# Reshaping a minibinder for phosphohistidine phosphatase SixA

The target was phosphohistidine phosphatase SixA from Planctomycetota.

Target sequence: MQIWLVRHAVAVEPEEFDGSDAERPLTEKGIRRFKEFAEWLADETDGPDAILSSPLVRAVQTAELLSKAFGHKKKEVRQESSLGPGCTAHAILEAAASLKVERVAVVGHQPDLAINTSALLGGGEVVFDKGCVAAIELPRLAVGSGRLLWFVGPKLRGG

Starting minibinder: KYTVMVIVIKKGGEYYVAATDLKTGKIIKESKLSPNYSNPDKYKFKLYSNVDEEELEKIIEKYL

Folding the sequences together gives this model.
Amino acid sequence: MQIWLVRHAVAVEPEEFDGSDAERPLTEKGIRRFKEFAEWLADETDGPDAILSSPLVRAVQTAELLSKAFGHKKKEVRQESSLGPGCTAHAILEAAASLKVERVAVVGHQPDLAINTSALLGGGEVVFDKGCVAAIELPRLAVGSGRLLWFVGPKLRGG
Amino acid sequence: KYTVMVIVIKKGGEYYVAATDLKTGKIIKESKLSPNYSNPDKYKFKLYSNVDEEELEKIIEKYL
Repeated sequence: MQIWLVRHAVAVEPEEFDGSDAERPLTEKGIRRFKEFAEWLADETDGPDAILSSPLVRAVQTAELLSKAFGHKKKEVRQESSLGPGCTAHAILEAAASLKVERVAVVGHQPDLAINTSALLGGGEVVFDKGCVAAIELPRLAVGSGRLLWFVGPKLRGG
Repeated sequence: KYTVMVIVIKKGGEYYVAATDLKTGKIIKESKLSPNYSNPDKYKFKLYSNVDEEELEKIIEKYL
């Protein structure tokens, strides 16, 4: 099974948002840059069979941009409360296992994504900037069994 | 022709340089690194577009 771990795109800063943290949205620039990156990713990859997301607005918006870029290959974005802040590697593995598909994208948050990527790979460090995607191959859905396939992001897509 | 991610990976307690096809997520080339190779603080990777197998061989040789 292949799992894509996705950090949500650039969101409005907490001090500039008058509302709950869960509702803090992507910036207009964040939307534009991630949309361009997602379109590039759709041109370069076969894409995910399913997209799961943290229920936080900024993660859902990111997942929807990803889903739109892959349009003809996708089902509706699914929100999972277990994928919100504090998400564990076990929550990711359980959500992926329940779908019985070959490739799943999971949109979430730092620092969870870096921690969980390292846990799935059995060590190492991945620096997750906003909008970055890590693709991991898991021959078995178990911590430490993973192999990093690629890591890309909006800044790495120079053209 | 490929768009590939070249990455240093850990496999069975040893380090390898691998080229992964972005389209499929399949590893198309892999070579074992020297026993002297130190564990990196971060994963090291680089994206190459529009490369053929001969170009990829030359890229991989730089790690050996």

Every structure and binding effect described here was predicted by computer, and none was measured in a lab.

## The binder's strands and the target's aromatic residues

Round 1 made the replacements K11P/L47A. Against the template (the best design so far, here the starting one), the pair likely lost heavily on binding. Binder L47 had rested on target W40, and K11 had sat near the like charge of target R147. The variant had no reliable pose. Proline may have disrupted the first strand, or alanine may have left the tryptophan uncovered.

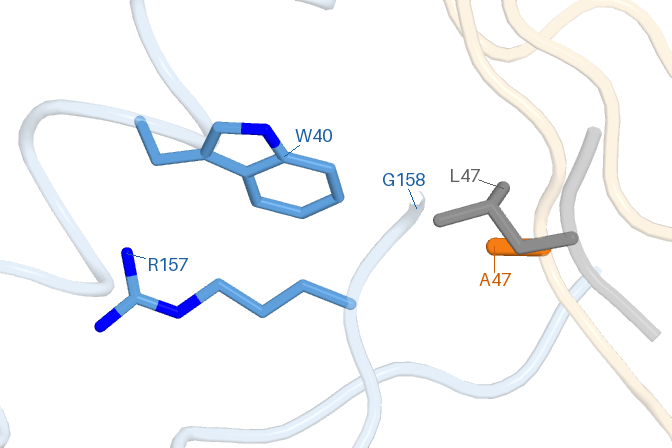
L47A beside target W40, R157 and G158, with the old side chain in gray, the new one in orange and target residues in blue. In every panel, a dashed line is a polar contact in that particular model; a bond that most other predictions lack is treated as absent in the text.

Round 2 set L22K/E30G against the template, and the predicted advantage went to the template by far. Binder L22, in a loop, had touched target W150, while E30 on the third strand had formed a salt bridge with target R147. The variant could not be placed confidently, perhaps because it put a charge against an aromatic surface while giving up an ion pair.

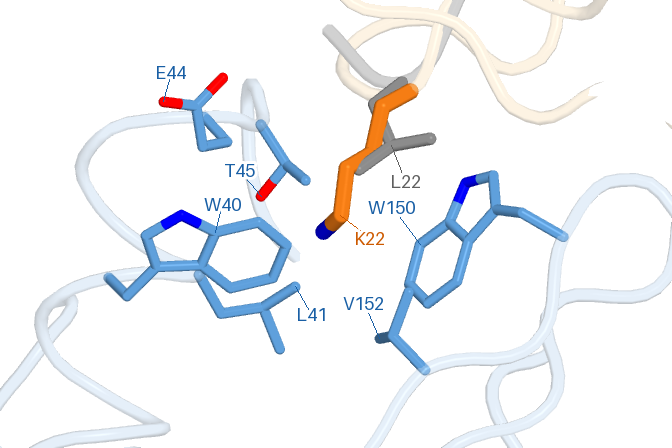
L22K, laid onto the earlier design's pose, with target W40, E44, W150 and V152.

When A18R/T24R was applied in round 3, predicted binding strengthened, and the variant became the template. On the second strand, binder A18 had only grazed target R147. Arginine reached far enough to hydrogen bond to the backbone of target L148, despite the positive charge nearby. Binder position 24 kept its backbone hydrogen bond to target R103, and G25 gained one to target Q2. The new bond from R18 was a plausible cause, though neither replacement was tested alone.

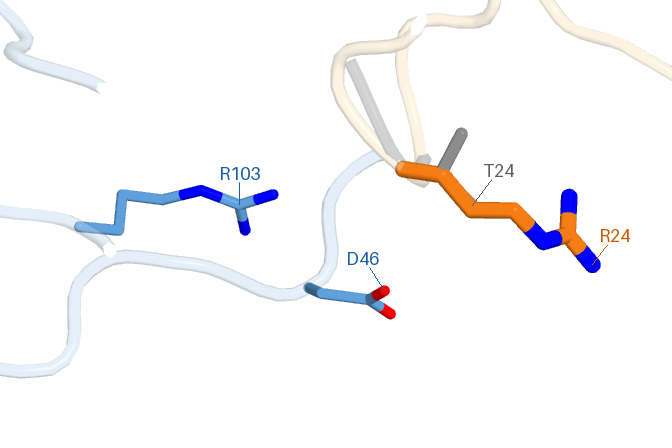
T24R with target D46 and R103.

In round 4, the M5F/R18A change badly hurt predicted binding. On the binder's first strand, F5 touched target F151 as well as W150, which methionine had already reached. But A18 gave up the bond to target L148, and binder I7 lost its packing on target L148 and L149. The added aromatic contact apparently could not cover those losses.

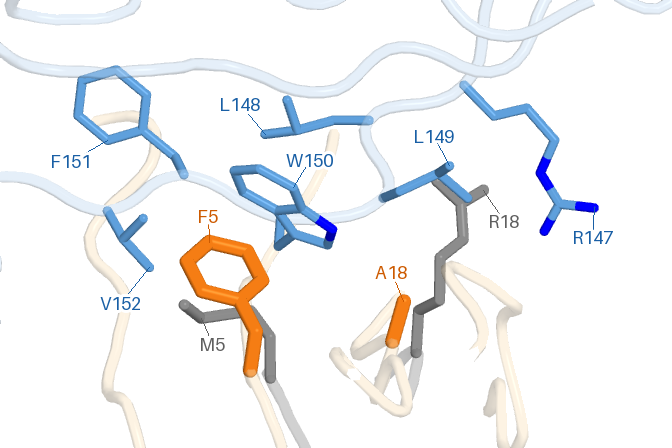
M5F/R18A along the target stretch from R147 to V152.

## The loops and their neighboring strands

Round 5 tried K42N, which likely won on binding against the template and was carried forward. This binder loop lysine had lain against target E125, whereas asparagine hardly reached it. The contacts did not explain the gain.

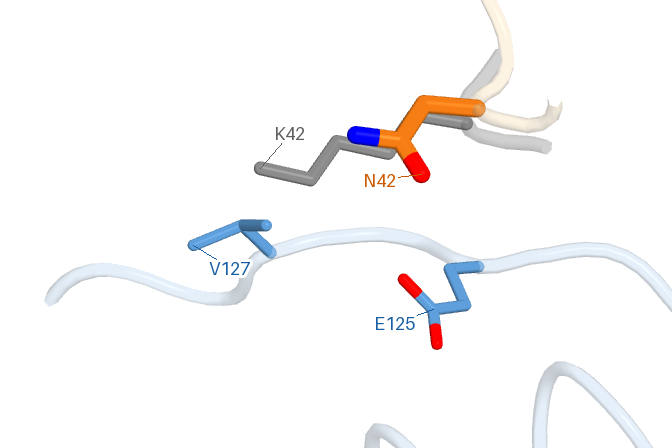
K42N with target E125 and V127.

Round 6 compared L22K/F45N with the template, which held a large predicted advantage. Binder L22 had covered target W150, and F45 on the fourth strand had nestled against target L148 and F151. No dependable pose emerged. Both replacements put polar groups where nonpolar ones had met the target, probably making those surfaces costlier to bury.

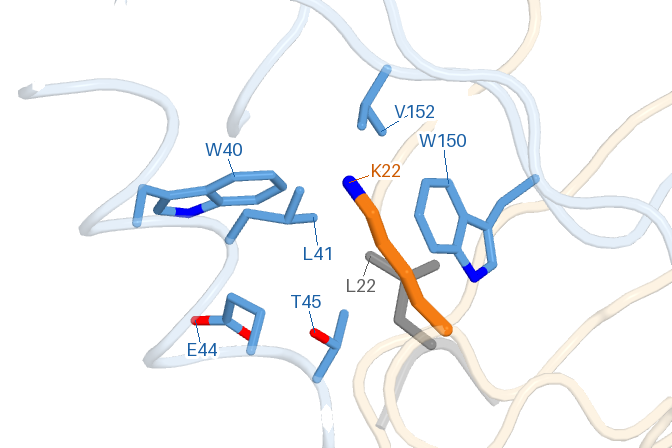
L22K, superimposed on the earlier design's pose, near target W40, L41, W150 and V152.

With T3K/T20N in round 7, the modelled hold on the target weakened sharply. Binder T3 had hydrogen bonded to target E44, and T20 had both packed against target L149 and bonded to its backbone. Lysine near a glutamate looks attractive, and asparagine can form hydrogen bonds too, yet the pose became uncertain. Threonine's short, branched shape, well suited to strands, may have mattered at either site.

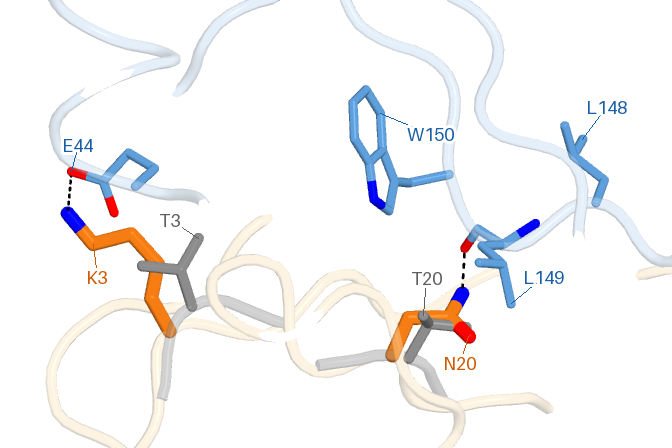
T3K/T20N with target E44, L148, L149 and W150.

The R18K/T20S/Y43R/F45N change in round 8 severely hurt predicted binding. Binder R18 and T20 had bonded to the target backbone, Y43 had lain among target L121, G124, E125, V126 and L148, and F45 had met target L148 and F151. The variant had no trustworthy placement. Losing both aromatic rings was a likely problem, though the milder replacements could also have contributed.

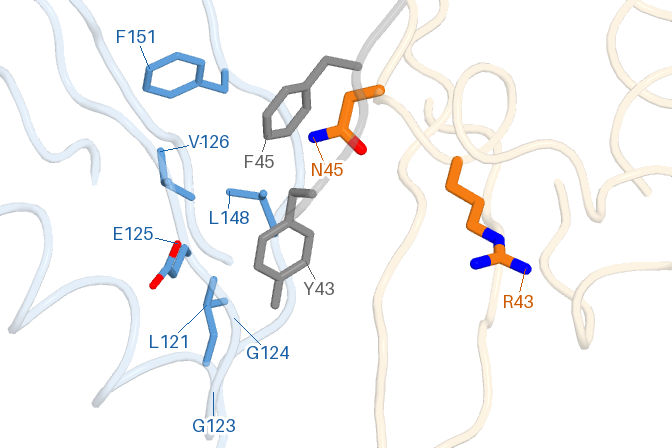
Y43R/F45N, laid onto the earlier design's pose, with target L121, E125, V126, L148 and F151.

Round 9 introduced F45Y/L47M, a likely loss on binding against the template. On the binder's fourth strand, Y45 kept target F151 but let go of L148. Binder M47 stayed on target W40 and traded G158 for V152 and R157, while T3 stopped packing against target E44. Methionine's longer reach seemingly did not make up for the packing lost elsewhere.

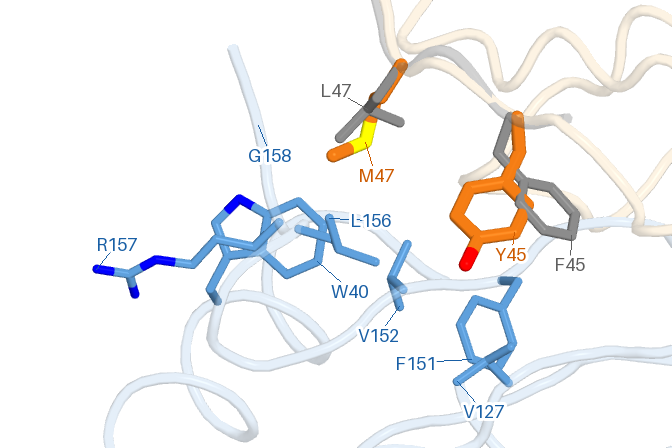
F45Y/L47M with target W40, F151, V152, R157 and G158.

## The loop facing target W150

Round 10 weighed L22Q/R24K against the template, and the prediction strongly favored the template. Binder L22 had leaned on target W150, and R24 had bonded to target R103 through its backbone. The variant's position could not be settled. Since lysine preserves both charge and backbone, the polar glutamine was the more natural suspect.

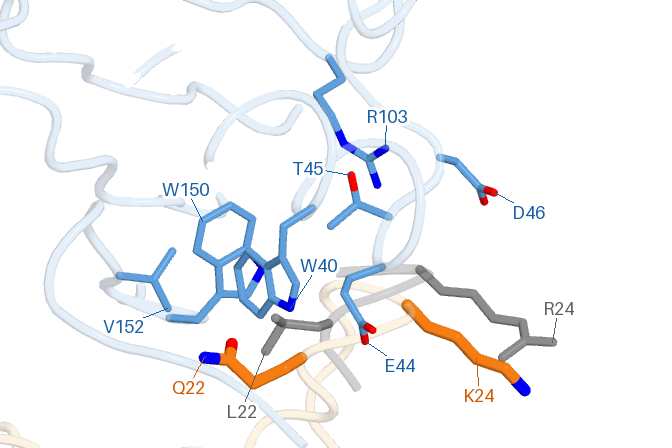
L22Q/R24K with target W40, D46, R103 and W150.

When G25N was applied alone in round 11, predicted binding weakened greatly. At the start of the binder's third strand, N25 kept glycine's backbone bond to target Q2, added hydrogen bonds to target W150 and the D46 backbone, and pressed against target R103. However, binder R24 lost its bond to R103, and binder R18 and K23 stopped packing against target R147 and D46, respectively. In this setting, making room for a side chain may have cost more than its bonds returned.

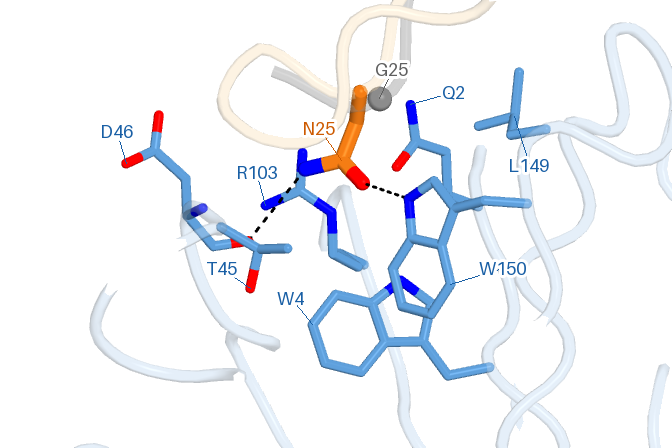
G25N with target Q2, D46, R103 and W150.

In round 12, T20L/L22M/I27T/Y43F did great harm to predicted binding. The replacements removed the hydroxyls of binder T20 and Y43, which had bonded to the backbone of target L149 and G123. They also shortened binder I27, which had lain on target R147 and L149, and altered the residue facing target W150. With no credible pose, the blame could not be divided.

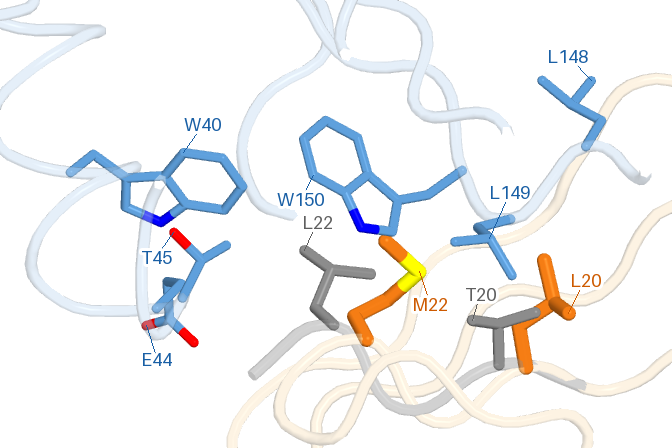
T20L/L22M, overlaid on the earlier design's pose, with target W40, L148, L149 and W150.

Round 13 brought L22F/S49K, which likely beat the template on binding and took its place. Where leucine had touched only target W150, binder F22 also reached W40, E44, T45 and V152. On the fourth strand, K49 formed a salt bridge with target E44, where serine had made no lasting contact. Fuller packing, charge pairing or both could have outweighed smaller losses, such as the contact between binder M5 and target F151.

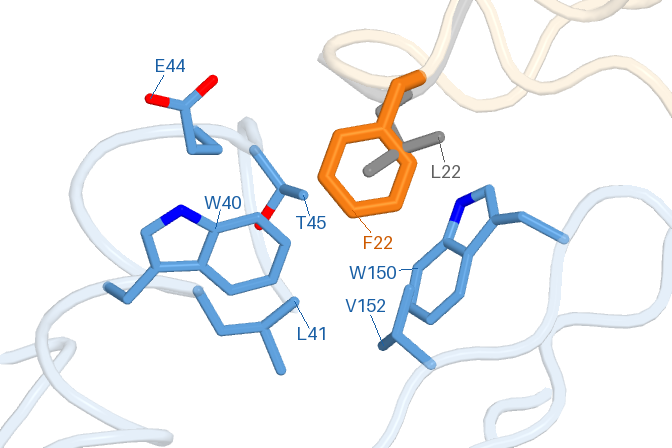
L22F among target W40, E44, T45, W150 and V152.

Round 14 matched F22L/G25N against the new template, with a wide predicted advantage to the template. Binder L22 kept only target T45 and W150 from the ring's partners. N25 made the same bonds as in round 11, and binder R24 again lost its bond to target R103. Leucine at 22 with asparagine at 25 had now fared poorly twice.

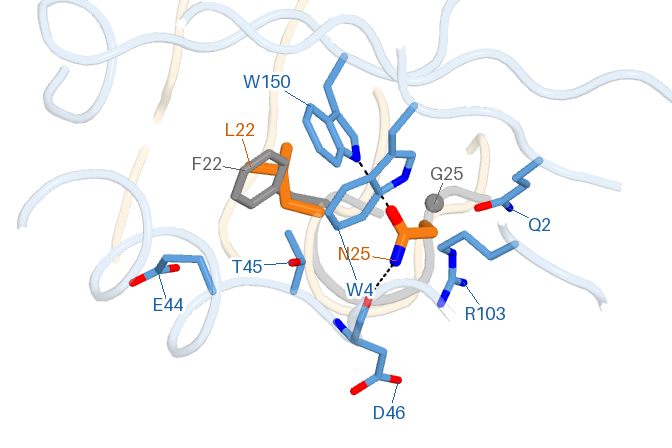
F22L/G25N with target Q2, T45, D46, R103 and W150.

Once F22V/R24Y was applied in round 15, computed binding fell steeply. Binder V22 reached only target W150. Y24 kept the backbone bond to target R103, added one to Q2 and touched D46, while binder K23 slipped off target T45. Valine was probably too small for the space that phenylalanine had filled.

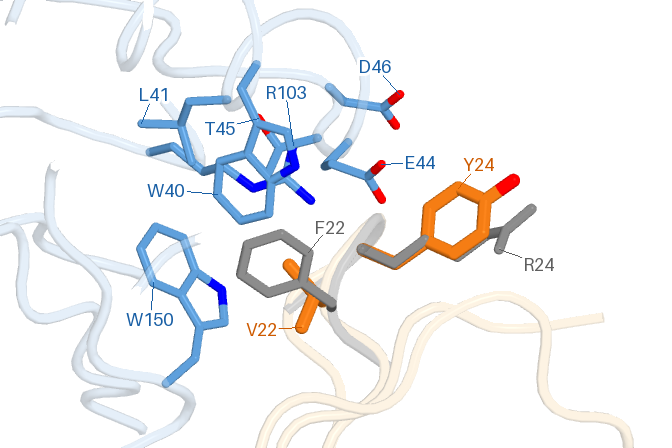
F22V/R24Y with target W40, T45, D46, R103 and W150.

## The surfaces around target Q2, W150 and F151

The G25P/F45L change in round 16 hurt predicted binding. Binder P25 retained the backbone bond to target Q2 and added packing against Q2, L149 and W150. L45 held target F151 but lost L148. Proline's rigid backbone or leucine's smaller surface could have been responsible.

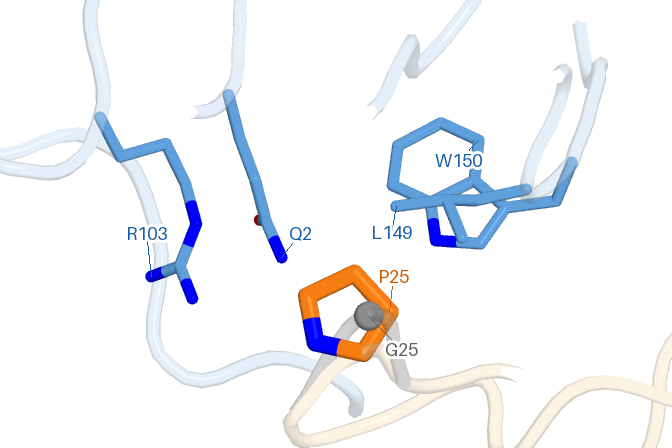
G25P with target Q2, R103, L149 and W150.

Round 17 combined I9F/F22M/G25N/F45Y, a likely win on binding that became the template. Binder position 9 made no stable target contact before or after. M22 kept target W40, W150 and V152, gave up packing on E44 and T45, and bonded to T45 through its own backbone. N25 made its earlier contacts plus a hydrogen bond to target T45, and binder K23 regained a backbone bond with target E44. Y45 kept target F151 but lost L148.

G25N and F45Y had both appeared in losing variants, so context seemed to matter. Flexible methionine may have let the loop settle around asparagine, but no variant isolated that pairing.

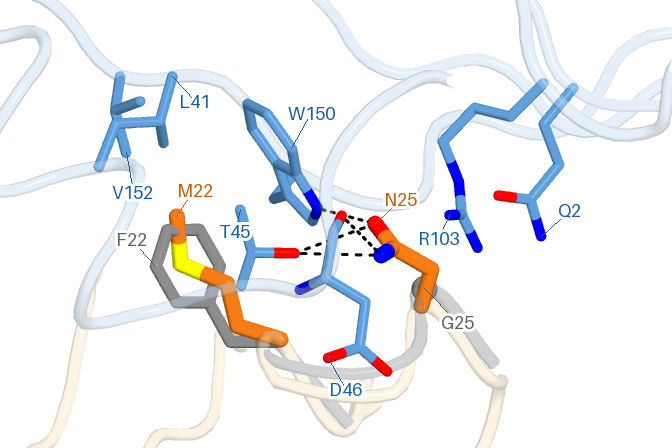
F22M/G25N with target Q2, T45, D46, R103, W150 and V152.

Round 18 put M22L/Y63F against the template, and the predicted advantage stayed with the template. Binder L22 kept target W150 and the backbone bond to T45, but lost W40 and V152. Position 63, in the binder's helix, had no persistent target contact with either residue. Reduced packing at 22 was the simpler explanation, although an effect on the fold remained possible.

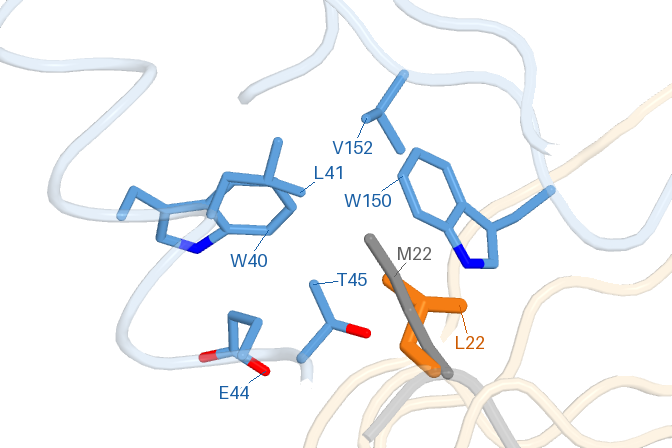
M22L with target W40, T45, W150 and V152.

## The whole interface

The best design came from round 17 and carried I9F/A18R/L22M/T24R/G25N/K42N/F45Y/S49K relative to the start. Its predicted binding was far better than the starting design's, and its interface was modelled with confidence.

Final minibinder: KYTVMVIVFKKGGEYYVRATDMKRNKIIKESKLSPNYSNPDNYKYKLYKNVDEEELEKIIEKYL

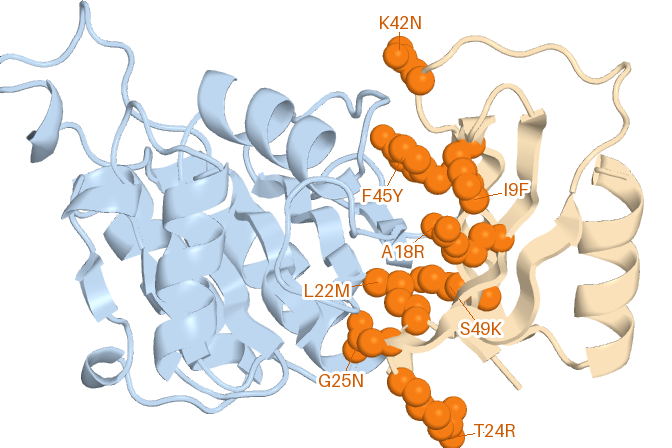
The final complex, with the target in pale blue, the binder in pale orange and side chains that differ from the start as orange spheres.

The predictions favored a binder that covered the target stretch from R147 to V152 with nonpolar side chains while hydrogen bonding to its backbone. Binder M5, I7 and I27 supplied packing, and a long arginine at 18 and a compact threonine at 20 supplied the bonds. Around them, the preferred designs kept tyrosine at 43 against target L121 and V126, an aromatic ring at 45 on target F151, leucine at 47 on target W40, and threonine at 3 bonded to target E44.

At binder position 22, the predictions favored a nonpolar side chain able to span target W40, W150 and V152, as phenylalanine and methionine did. Next door, K23 tied the loop to target E44 and D46. Position 25 suited glycine when 22 was leucine, and asparagine appeared in a winner only in the combination that included M22.

The changes to avoid, mostly judged from combined replacements, were small or polar residues at 22, proline in the strands, and loss of the rings at 43 and 45 or of the side chains bonding to the target backbone. Extra contacts at one position were no guarantee of better predicted binding, especially when neighboring residues lost theirs.